# Tuning an antibody against a TfoX domain protein

The target is a TfoX N-terminal domain-containing protein: MDVTNSNADAINTYNELAQELAATNDDVTLGKMFGMPCINVNRKAFAGLFQDDMVFKLTGDAHAQALQLEGARLFDPSNMGRPMKEWVQVPFAHAASWAGMAAHALAYVGKR

The starting binder is an antibody Fv: VH: EVTLKESGPALVKPTQTLTLTCTFSGFSLSTDGIGVGWIRQPPGKALEWLANIYSNDDKDYNPSLKNRLTISKDTSKNQVVLTMTNMDPVDTATYYCARIVTTRFDVWGQGTMVTVSS VL: DIQMTQSPSSLSASVGDRVTITCLASEDNPIAFAWYQQKPGKAPKLLIYAADALQSGVPSRFSGSGSGTDYTLTISSLQPEDFATYYCQQASNNQVTFGGGTKVEIK

Modelled complex:
């Protein structure tokens, strides 16, 4: 990976995934929370872009599998050891897994 | 130390345009994930969000006030400016600017009271 | 549009009491959910963000929780300096909305 272009690559990869999800799912919309890009189903956020990483709202096996990826961690926007239990931050290094994680998050949050 | 300070007129007549400036120090609007928002509070009433501007120059406006609000920034001066047109006595409030760090307003200015009256 | 129902609008309590304040949000979006404290004549101060994360410098007697659309601020043992008005806030769909506030008064 070209380190000098990693932010642009992360943004482009996120946008392509987000646009495809919105185009193929009637209930999915794109938005922002305090300027942070996010993907919503029925107005509930299930994924977003944080710095160069994606964050996903996950449960069960998908949650556990996401946390096993090297560098993945519970989303801790304060970086103060109080992470959000259902949100997993998945580094751009694992962008090949982002579409699968988004599909699981969509299914989880969409059923609620 | 992060600080923000609001400045502008204390008194505005009905129909006039209010211009408020937020001057801040201890951070830069060139940093990803950083922004500045404006919030007002009429005396004795709840907080009301007005507008946000972010480092990438993206902007969000309260939809009930969108046609009256303009937000802009001057990154080199560490300033954010809010303009609100067609002021009315019901717009009398304390106006705050606050720093946005990704998901919250973490540091607030002291506020400036704006009275709209003949 | 985000709608927030904060309750109660006011409460009276004694030092040492456990105090609970509730917000019902129209959106299930805890990542952009926060609680603020405001004392008379002062700017709001951030207490809790991301529904349950404690802001630096905030005493541990403050805690936040949330599930779906229900969010709660708890003060485990009320202190004299905690008599203030509390506001919840959520961001979603390019908007920010504050709750109506809860005034905590001395009994």
């Amino acid at each position: 990976m070209d380190v000098t272009n990693s932010n642009a690559d992360a943004i482009n990869t996120y946008n392509e995934l987000a646009q495809e999800l919105a185009a193929t799912n009637d209930d999915v919309t794109l938005g922002k929370m305090f300027g942070m890009p996010c993907i919503n189903v029925n107005r509930k956020a299930f994924a977003g872009l944080f710095q160069d990483d994606m964050v996903f709202k996950l449960t069960g096996d998908a949650h556990a599998q996401a946390l096993q990826l090297e560098g993945a961690r519970l989303f801790d926007p304060s970086n103060m050891g109080r992470p959000m239990k259902e949100w997993v931050q998945v580094p751009f290094a694992h962008a090949a897994s982002w579409a699968g994680m988004a599909a699981h998050a969509l299914a989880y949050v969409g059923k609620r | 130390e992060v600080t923000l300070k609001e400045s502008g007129p204390a008194l505005v007549k009905p129909t006039q345009t209010l211009t408020l400036t937020c001057t801040f120090s201890g951070f830069s609007l060139s940093t990803d994930g950083i922004g500045v928002g404006w919030i007002r509070q009429p005396p004795g009433k709840a907080l009301e969000w007005l507008a946000n501007i972010y480092s990438n120059d993206d902007k969000d406006y309260n939809p009930s006030l969108k046609n009256r609000l303009t937000i802009s920034k001057d990154t080199s001066k560490n300033q954010v400016v809010l303009t609100m047109t067609n002021m009315d006595p019901v717009d009398t409030a304390t106006y705050y600017c606050a720093r946005i760090v990704t998901t919250r307003f973490d540091v607030w200015g002291q506020g400036t009271m704006v009275t709209v009256s003949s | 549009d985000i709608q927030m129902t904060q309750s109660p609008s006011s409460l009276s309590a004694s030092v040492g009491d456990r105090v609970t304040i509730t917000c019902l949000a129209s959106e299930d979006n805890p990542i952009a959910f926060a609680w603020y404290q405001q004392k008379p004549g002062k700017a709001p101060k951030l207490l809790i963000y991301a529904a349950d994360a404690l802001q630096s410098g905030v005493p541990s007697r403050f805690s936040g929780s949330g599930s779906g659309t229900d969010y709660t601020l708890t003060i485990s043992s009320l202190q004299p300096e905690d008599f203030a008005t509390y506001y919840c806030q959520q961001a979603s769909n390019n908007q920010v909305t504050f709750g109506g506030g809860t005034k905590v008064e001395i009994k």

Antibody residues carry an HC (heavy chain) or LC (light chain) prefix, and unprefixed residues belong to the target. Numbering is sequential along each chain. Every structure and outcome here is computed, and none is a laboratory measurement.

The site combines strands and loops. Both antibody chains gather around Phe34, while the light chain also covers a hydrophobic patch of Met33, Phe75 and Met84. Lys32, Arg43, Lys44, Lys57 and Arg82 add positive charge.

## The light chain loops and their neighbors

Our model suggests that LC Pro30Asp, LC Ile31Leu and LC Ala53Ile together greatly enhance recognition of the target. LC Asp30 trades proline's contact with Met84 for a salt bridge to Lys57 and a hydrogen bond to Trp87. LC Leu31 keeps the hydrophobic patch and adds Trp87, while LC Ile53 reaches Met84 as well as Arg82. Nearby, LC Asp28 gains backbone hydrogen bonds with Arg43 and Ala45. Charge and shape both seem better matched, though no single mutation can take the credit. This mutant becomes the current lead.

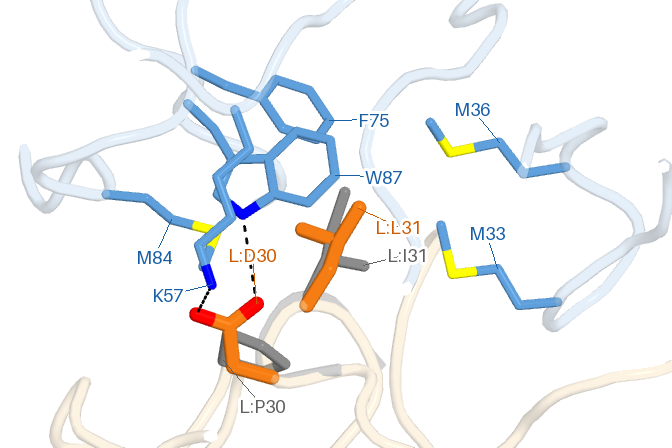
LC Ile31Leu and LC Pro30Asp, with old side chains in gray, new ones in orange, and target residues including Met33, Lys57, Met84 and Trp87 in blue. Throughout, dashed lines are the polar contacts of just the one model drawn; a bond that most other predictions lack is treated as absent in the text.

With HC Thr103Val, LC Asp28Asn and LC Asn94Tyr, predicted binding is about unchanged. The valine settles against Phe34 and the tyrosine against Gly31 and Lys32, but LC Asn28 loses the backbone bonds to Arg43 and Ala45. Gains and losses may cancel, and the current lead stays.

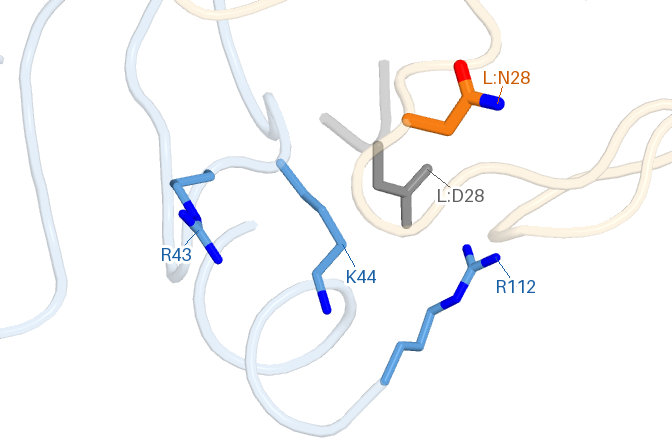
LC Asp28Asn beside Arg43, Lys44 and Arg112.

When it comes to LC Ile53Asp, modelled binding gets worse. An acid near Arg82 sounds attractive, yet no salt bridge appears, and isoleucine's packing against Arg82 and Met84 fades. Contacts with Ser78 go too. This spot seems to prefer a nonpolar partner.

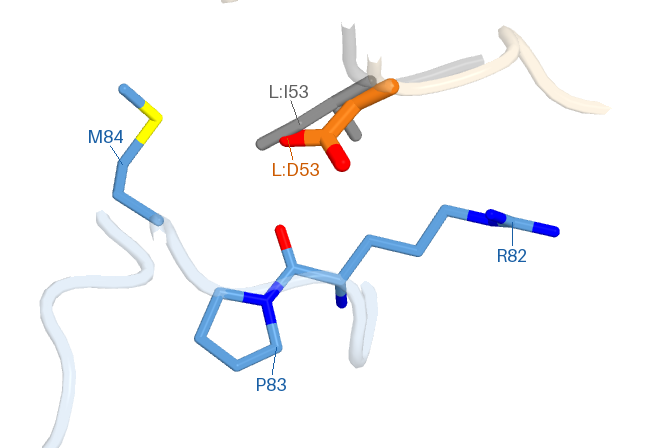
LC Ile53Asp with Arg82, Pro83 and Met84.

The model suggests that HC Asp60Glu with LC Ser92Ala enhances recognition. The longer acid brushes Lys32 and Phe34 in addition to Gly35, while LC residue 92 only grazes Lys32 and Met33 in either form. These faint contacts don't explain the gain, but both mutations join the current lead.

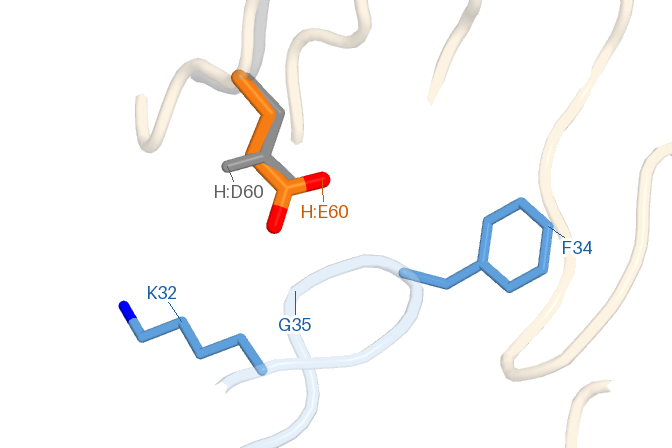
HC Asp60Glu near Lys32, Phe34 and Gly35.

For LC Leu54Ile, expected binding stays about level with the current lead. A passing contact with Arg82 becomes a backbone hydrogen bond, apparently to little effect, and the mutation is not kept.

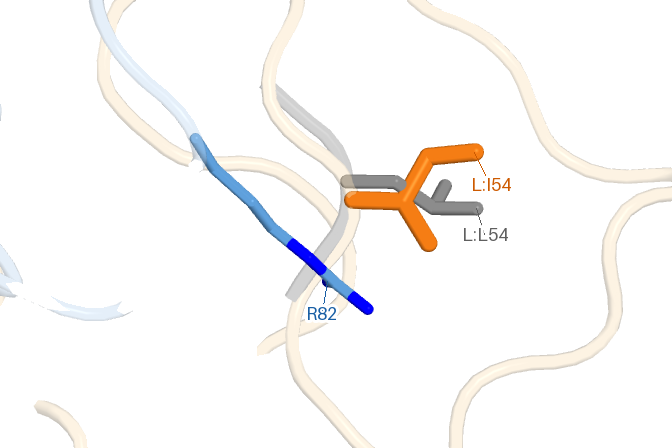
LC Leu54Ile next to Arg82.

## Around Met33 and Phe34

Turning to HC Phe105Val, LC Asn29Phe and LC Ala32Phe, predicted binding gets much worse. HC Val105 still meets Phe34, and the new rings spread further, LC Phe29 toward Arg43 and Lys44 and LC Phe32 toward Met36 and Cys38. However, LC Leu31 loses Met33 and LC Asp28 loses its bond to Ala45. The added bulk may push the loop out of position.

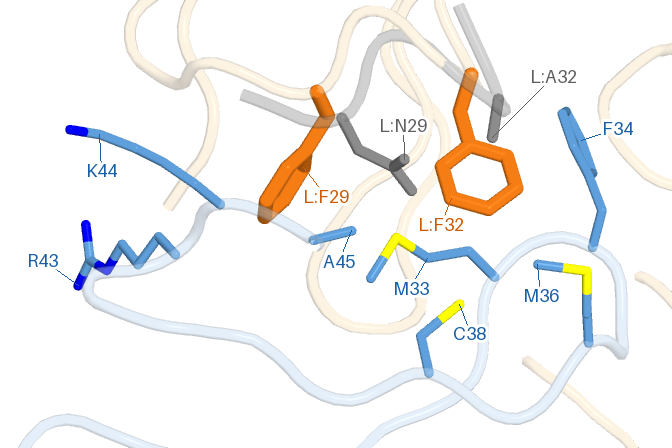
LC Asn29Phe and LC Ala32Phe among Met33, Phe34, Met36, Cys38, Arg43, Lys44 and Ala45.

Our model suggests that LC Leu31Tyr with LC Ala32Leu severely hinders recognition. Both original residues rest on Met33, and the mutant cannot be placed reliably on the target. Crowding is plausible, but there are no trustworthy new contacts to check.

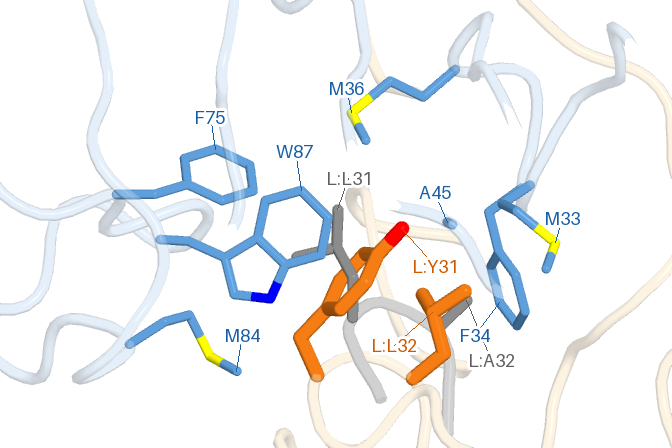
LC Leu31Tyr and LC Ala32Leu with Met33, Phe34, Phe75, Met84 and Trp87.

With HC Phe105Leu, LC Asp30Phe and LC Leu31Phe, computed binding deteriorates sharply. Again no dependable arrangement emerges. Phenylalanine cannot replace the salt bridge to Lys57, although the changes facing Phe34 and the hydrophobic patch could also be responsible.

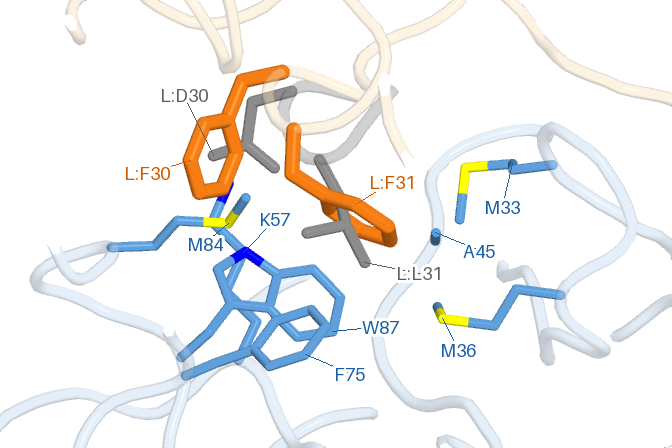
LC Leu31Phe and LC Asp30Phe with Met33, Lys57, Phe75, Met84 and Trp87.

As for LC Ala32Ile alone, predicted binding gets much worse. Isoleucine touches Met33 and Phe34 just as alanine does, but LC Asp28 loses its backbone bonds and LC Asn29 leaves Ala45. A branched side chain here probably levers the neighboring stretch of loop off the target.

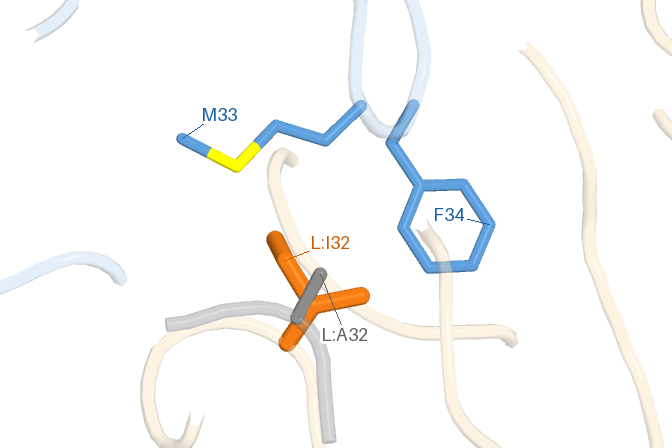
LC Ala32Ile beside Met33 and Phe34.

The model suggests that HC Tyr54His, LC Asp28Glu and LC Leu31Met together hinder recognition. Histidine adds a hydrogen bond to the Phe34 backbone, glutamate adds salt bridges to Lys57 and Arg112, and methionine adds Met36. The contacts don't account for the decline, and the current lead stands.

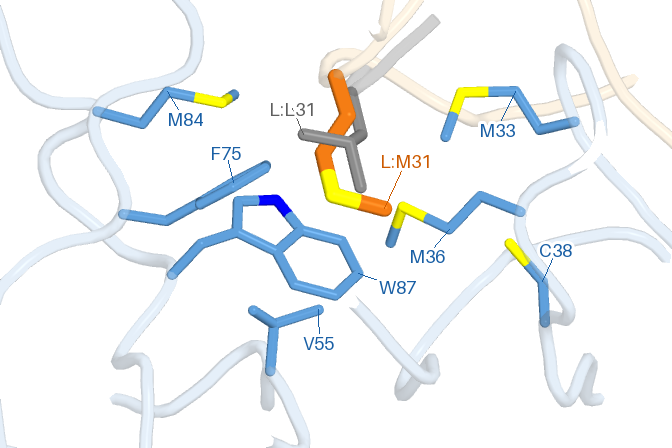
LC Leu31Met among Met33, Met36, Phe75, Met84 and Trp87.

## The heavy chain loops and the Ser78 edge

For HC Asp32Arg with HC Glu60Arg, modelled binding falls far below the current lead. The original acids only skim the target, HC Asp32 at Gln51 and HC Glu60 around Lys32, yet the mutant finds no convincing placement. Reversing both charges may create repulsion at a site already rich in lysine and arginine.

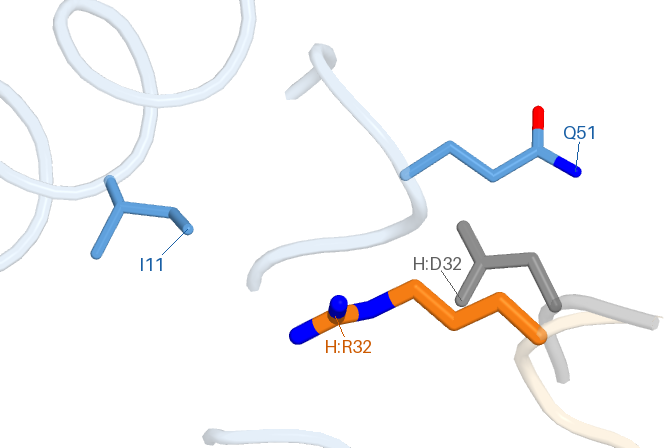
HC Asp32Arg, overlaid on the current lead's pose, near Ile11 and Gln51.

Now, when it comes to HC Val101Tyr, predicted binding gets better. Valine has no consistent partner, whereas tyrosine lies against Ser78, probably thanks to its longer reach. LC Ser26 also gains a backbone hydrogen bond to Arg43. The mutation is carried forward.

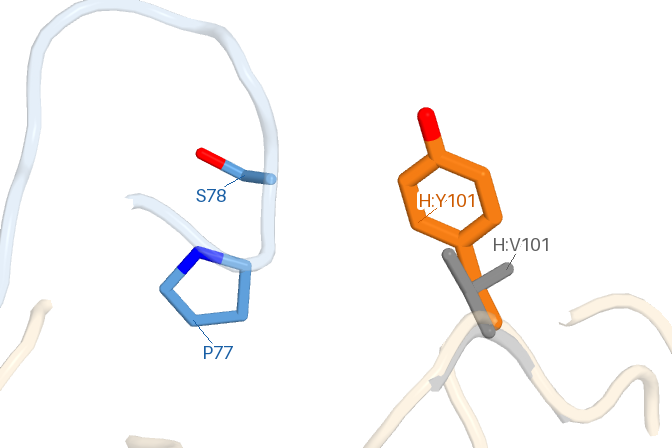
HC Val101Tyr beside Pro77 and Ser78.

Our model suggests that LC Leu31Pro, LC Tyr49Asp and LC Ser56Ile strongly hinder recognition. LC Pro31 loses Phe75, and LC Asp49 gives up tyrosine's packing against Pro77 and Ser78 and its hydrogen bond to the latter. The backbone bonds to Arg43 and Ala45 also vanish, perhaps because proline distorts the loop. A new contact between LC Ile56 and Met80 does not compensate.

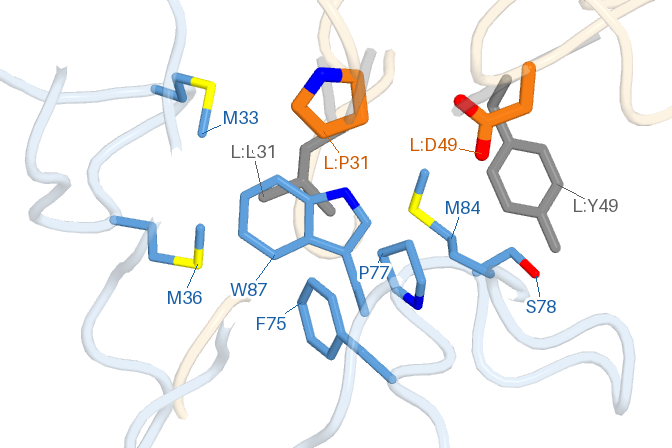
LC Leu31Pro and LC Tyr49Asp with Met33, Phe75, Pro77, Ser78 and Trp87.

## Along the stretch from Lys32 to Gly35

With HC Glu60Ser and HC Ile100Tyr, expected binding deteriorates greatly. HC Ile100 normally sits against Phe34, and the mutant has no reliable bound position. Tyrosine may overfill that space, but the lost acid could matter too.

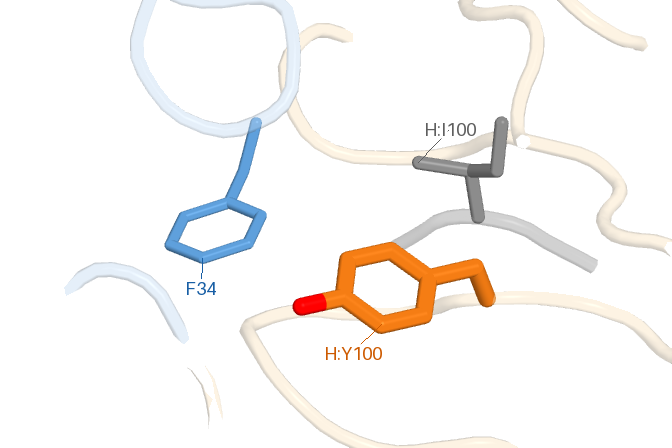
HC Ile100Tyr next to Phe34.

In the case of LC Asn93Phe, computed binding gets worse. The backbone hydrogen bond with Lys32 survives and the ring adds a contact with Asn40, so the contacts leave this result unexplained.

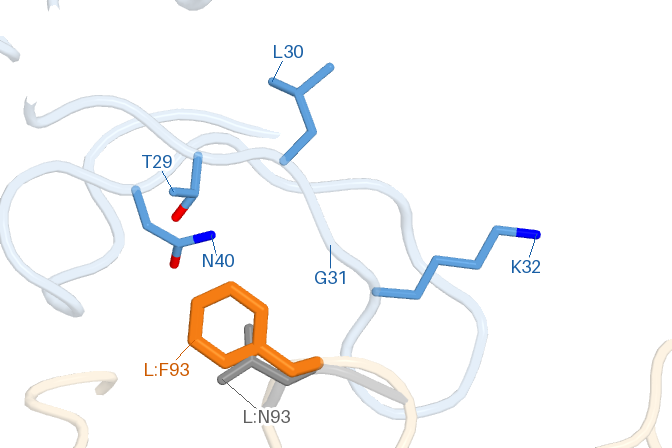
LC Asn93Phe near Gly31, Lys32 and Asn40.

The model suggests that LC Ala32Gly enhances recognition. Without its methyl group, this residue hardly meets Met33 and Phe34, but HC Thr103 now rests on Met33 and Pro77. LC Asn94 gains a hydrogen bond to the Lys32 backbone, while LC Ser26 loses its bond to Arg43. Removing bulk seems to let the neighbors settle closer, which fits the poor showing of every mutant with a larger residue here. Glycine joins the current lead.

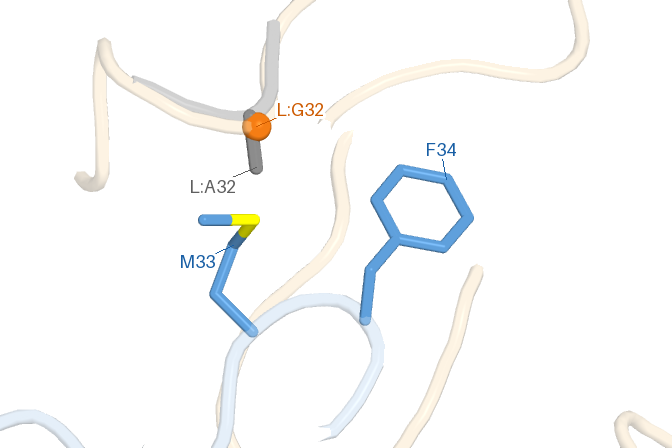
LC Ala32Gly beside Met33 and Phe34.

For HC Glu60Asp, predicted binding deteriorates relative to the current lead. The shorter acid still grazes Gly35 but no longer reaches Lys32 or Phe34. This reversal isolates half of an earlier pair and suggests that glutamate's length helps, so glutamate stays.

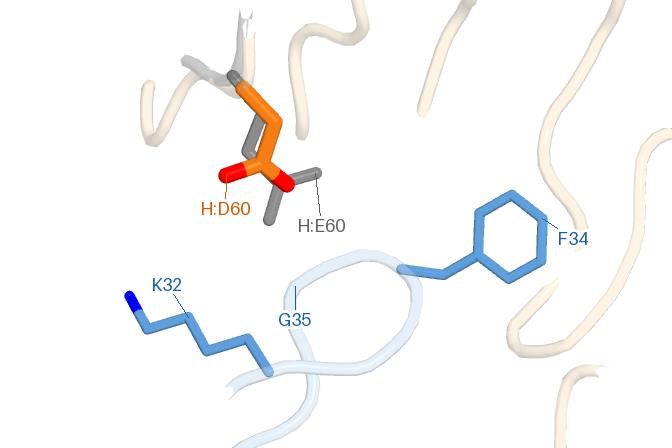
HC Glu60Asp near Lys32, Phe34 and Gly35.

When it comes to HC Asn52Thr with LC Asn93Ser, modelled binding gets much worse. HC Thr52 loses only a faint contact with Phe34, and LC Ser93 retains the backbone bond with Lys32. Such small changes don't explain so large a drop, and neither mutation is kept.

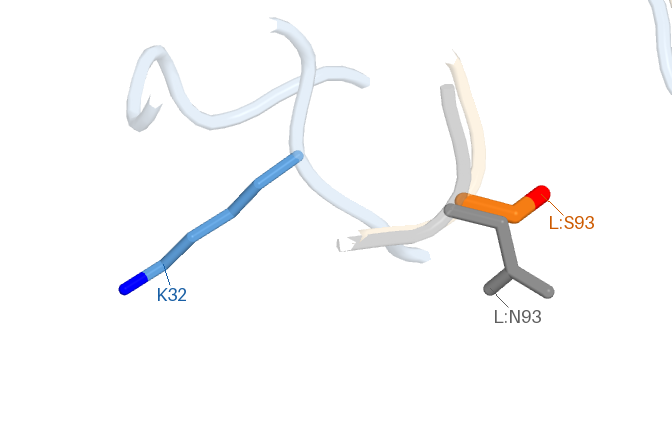
LC Asn93Ser next to Lys32.

## The whole interface

The best design carries HC Asp60Glu, HC Val101Tyr, LC Pro30Asp, LC Ile31Leu, LC Ala32Gly, LC Ala53Ile and LC Ser92Ala. It is predicted to bind far better than the starting antibody, with a confidently modelled interface.

Its sequence is: VH: EVTLKESGPALVKPTQTLTLTCTFSGFSLSTDGIGVGWIRQPPGKALEWLANIYSNDDKEYNPSLKNRLTISKDTSKNQVVLTMTNMDPVDTATYYCARIYTTRFDVWGQGTMVTVSS VL: DIQMTQSPSSLSASVGDRVTITCLASEDNDLGFAWYQQKPGKAPKLLIYAADILQSGVPSRFSGSGSGTDYTLTISSLQPEDFATYYCQQAANNQVTFGGGTKVEIK

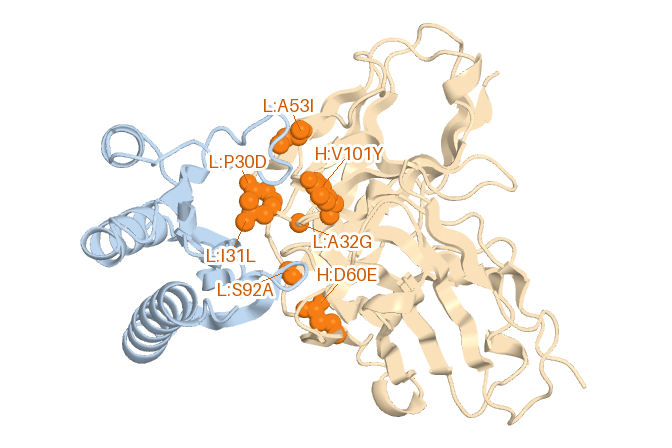
The final complex, with the target in pale blue, the antibody in pale orange, and side chains that differ from the start as orange spheres.

The predictions favor a binder that encloses Phe34, here with HC Tyr54, HC Ile100, HC Phe105, LC Gln89, LC Ala91 and LC Val96. In the first light chain loop, they favor an acid at LC 30 facing Lys57 and Trp87, combined with leucine at LC 31 on the hydrophobic patch and glycine at LC 32. That loop also pairs its backbone with Arg43 and Ala45.

Around the edges, the model prefers nonpolar isoleucine at LC 53 against Arg82, tyrosine at HC 101 against Ser78, and the longer acid at HC 60. Lys32 is held by a salt bridge from HC Asp58 and by backbone bonds from LC Asn93 and LC Asn94.

The predictions argue against bulk at LC 32, aspartate at LC 53 and phenylalanine at LC 93. Aromatic residues or proline at LC 31, and arginines in place of the heavy chain acids, also look risky, though they appear only alongside other mutations. At this site, extra contacts seem worth little if they unseat the loop that carries them.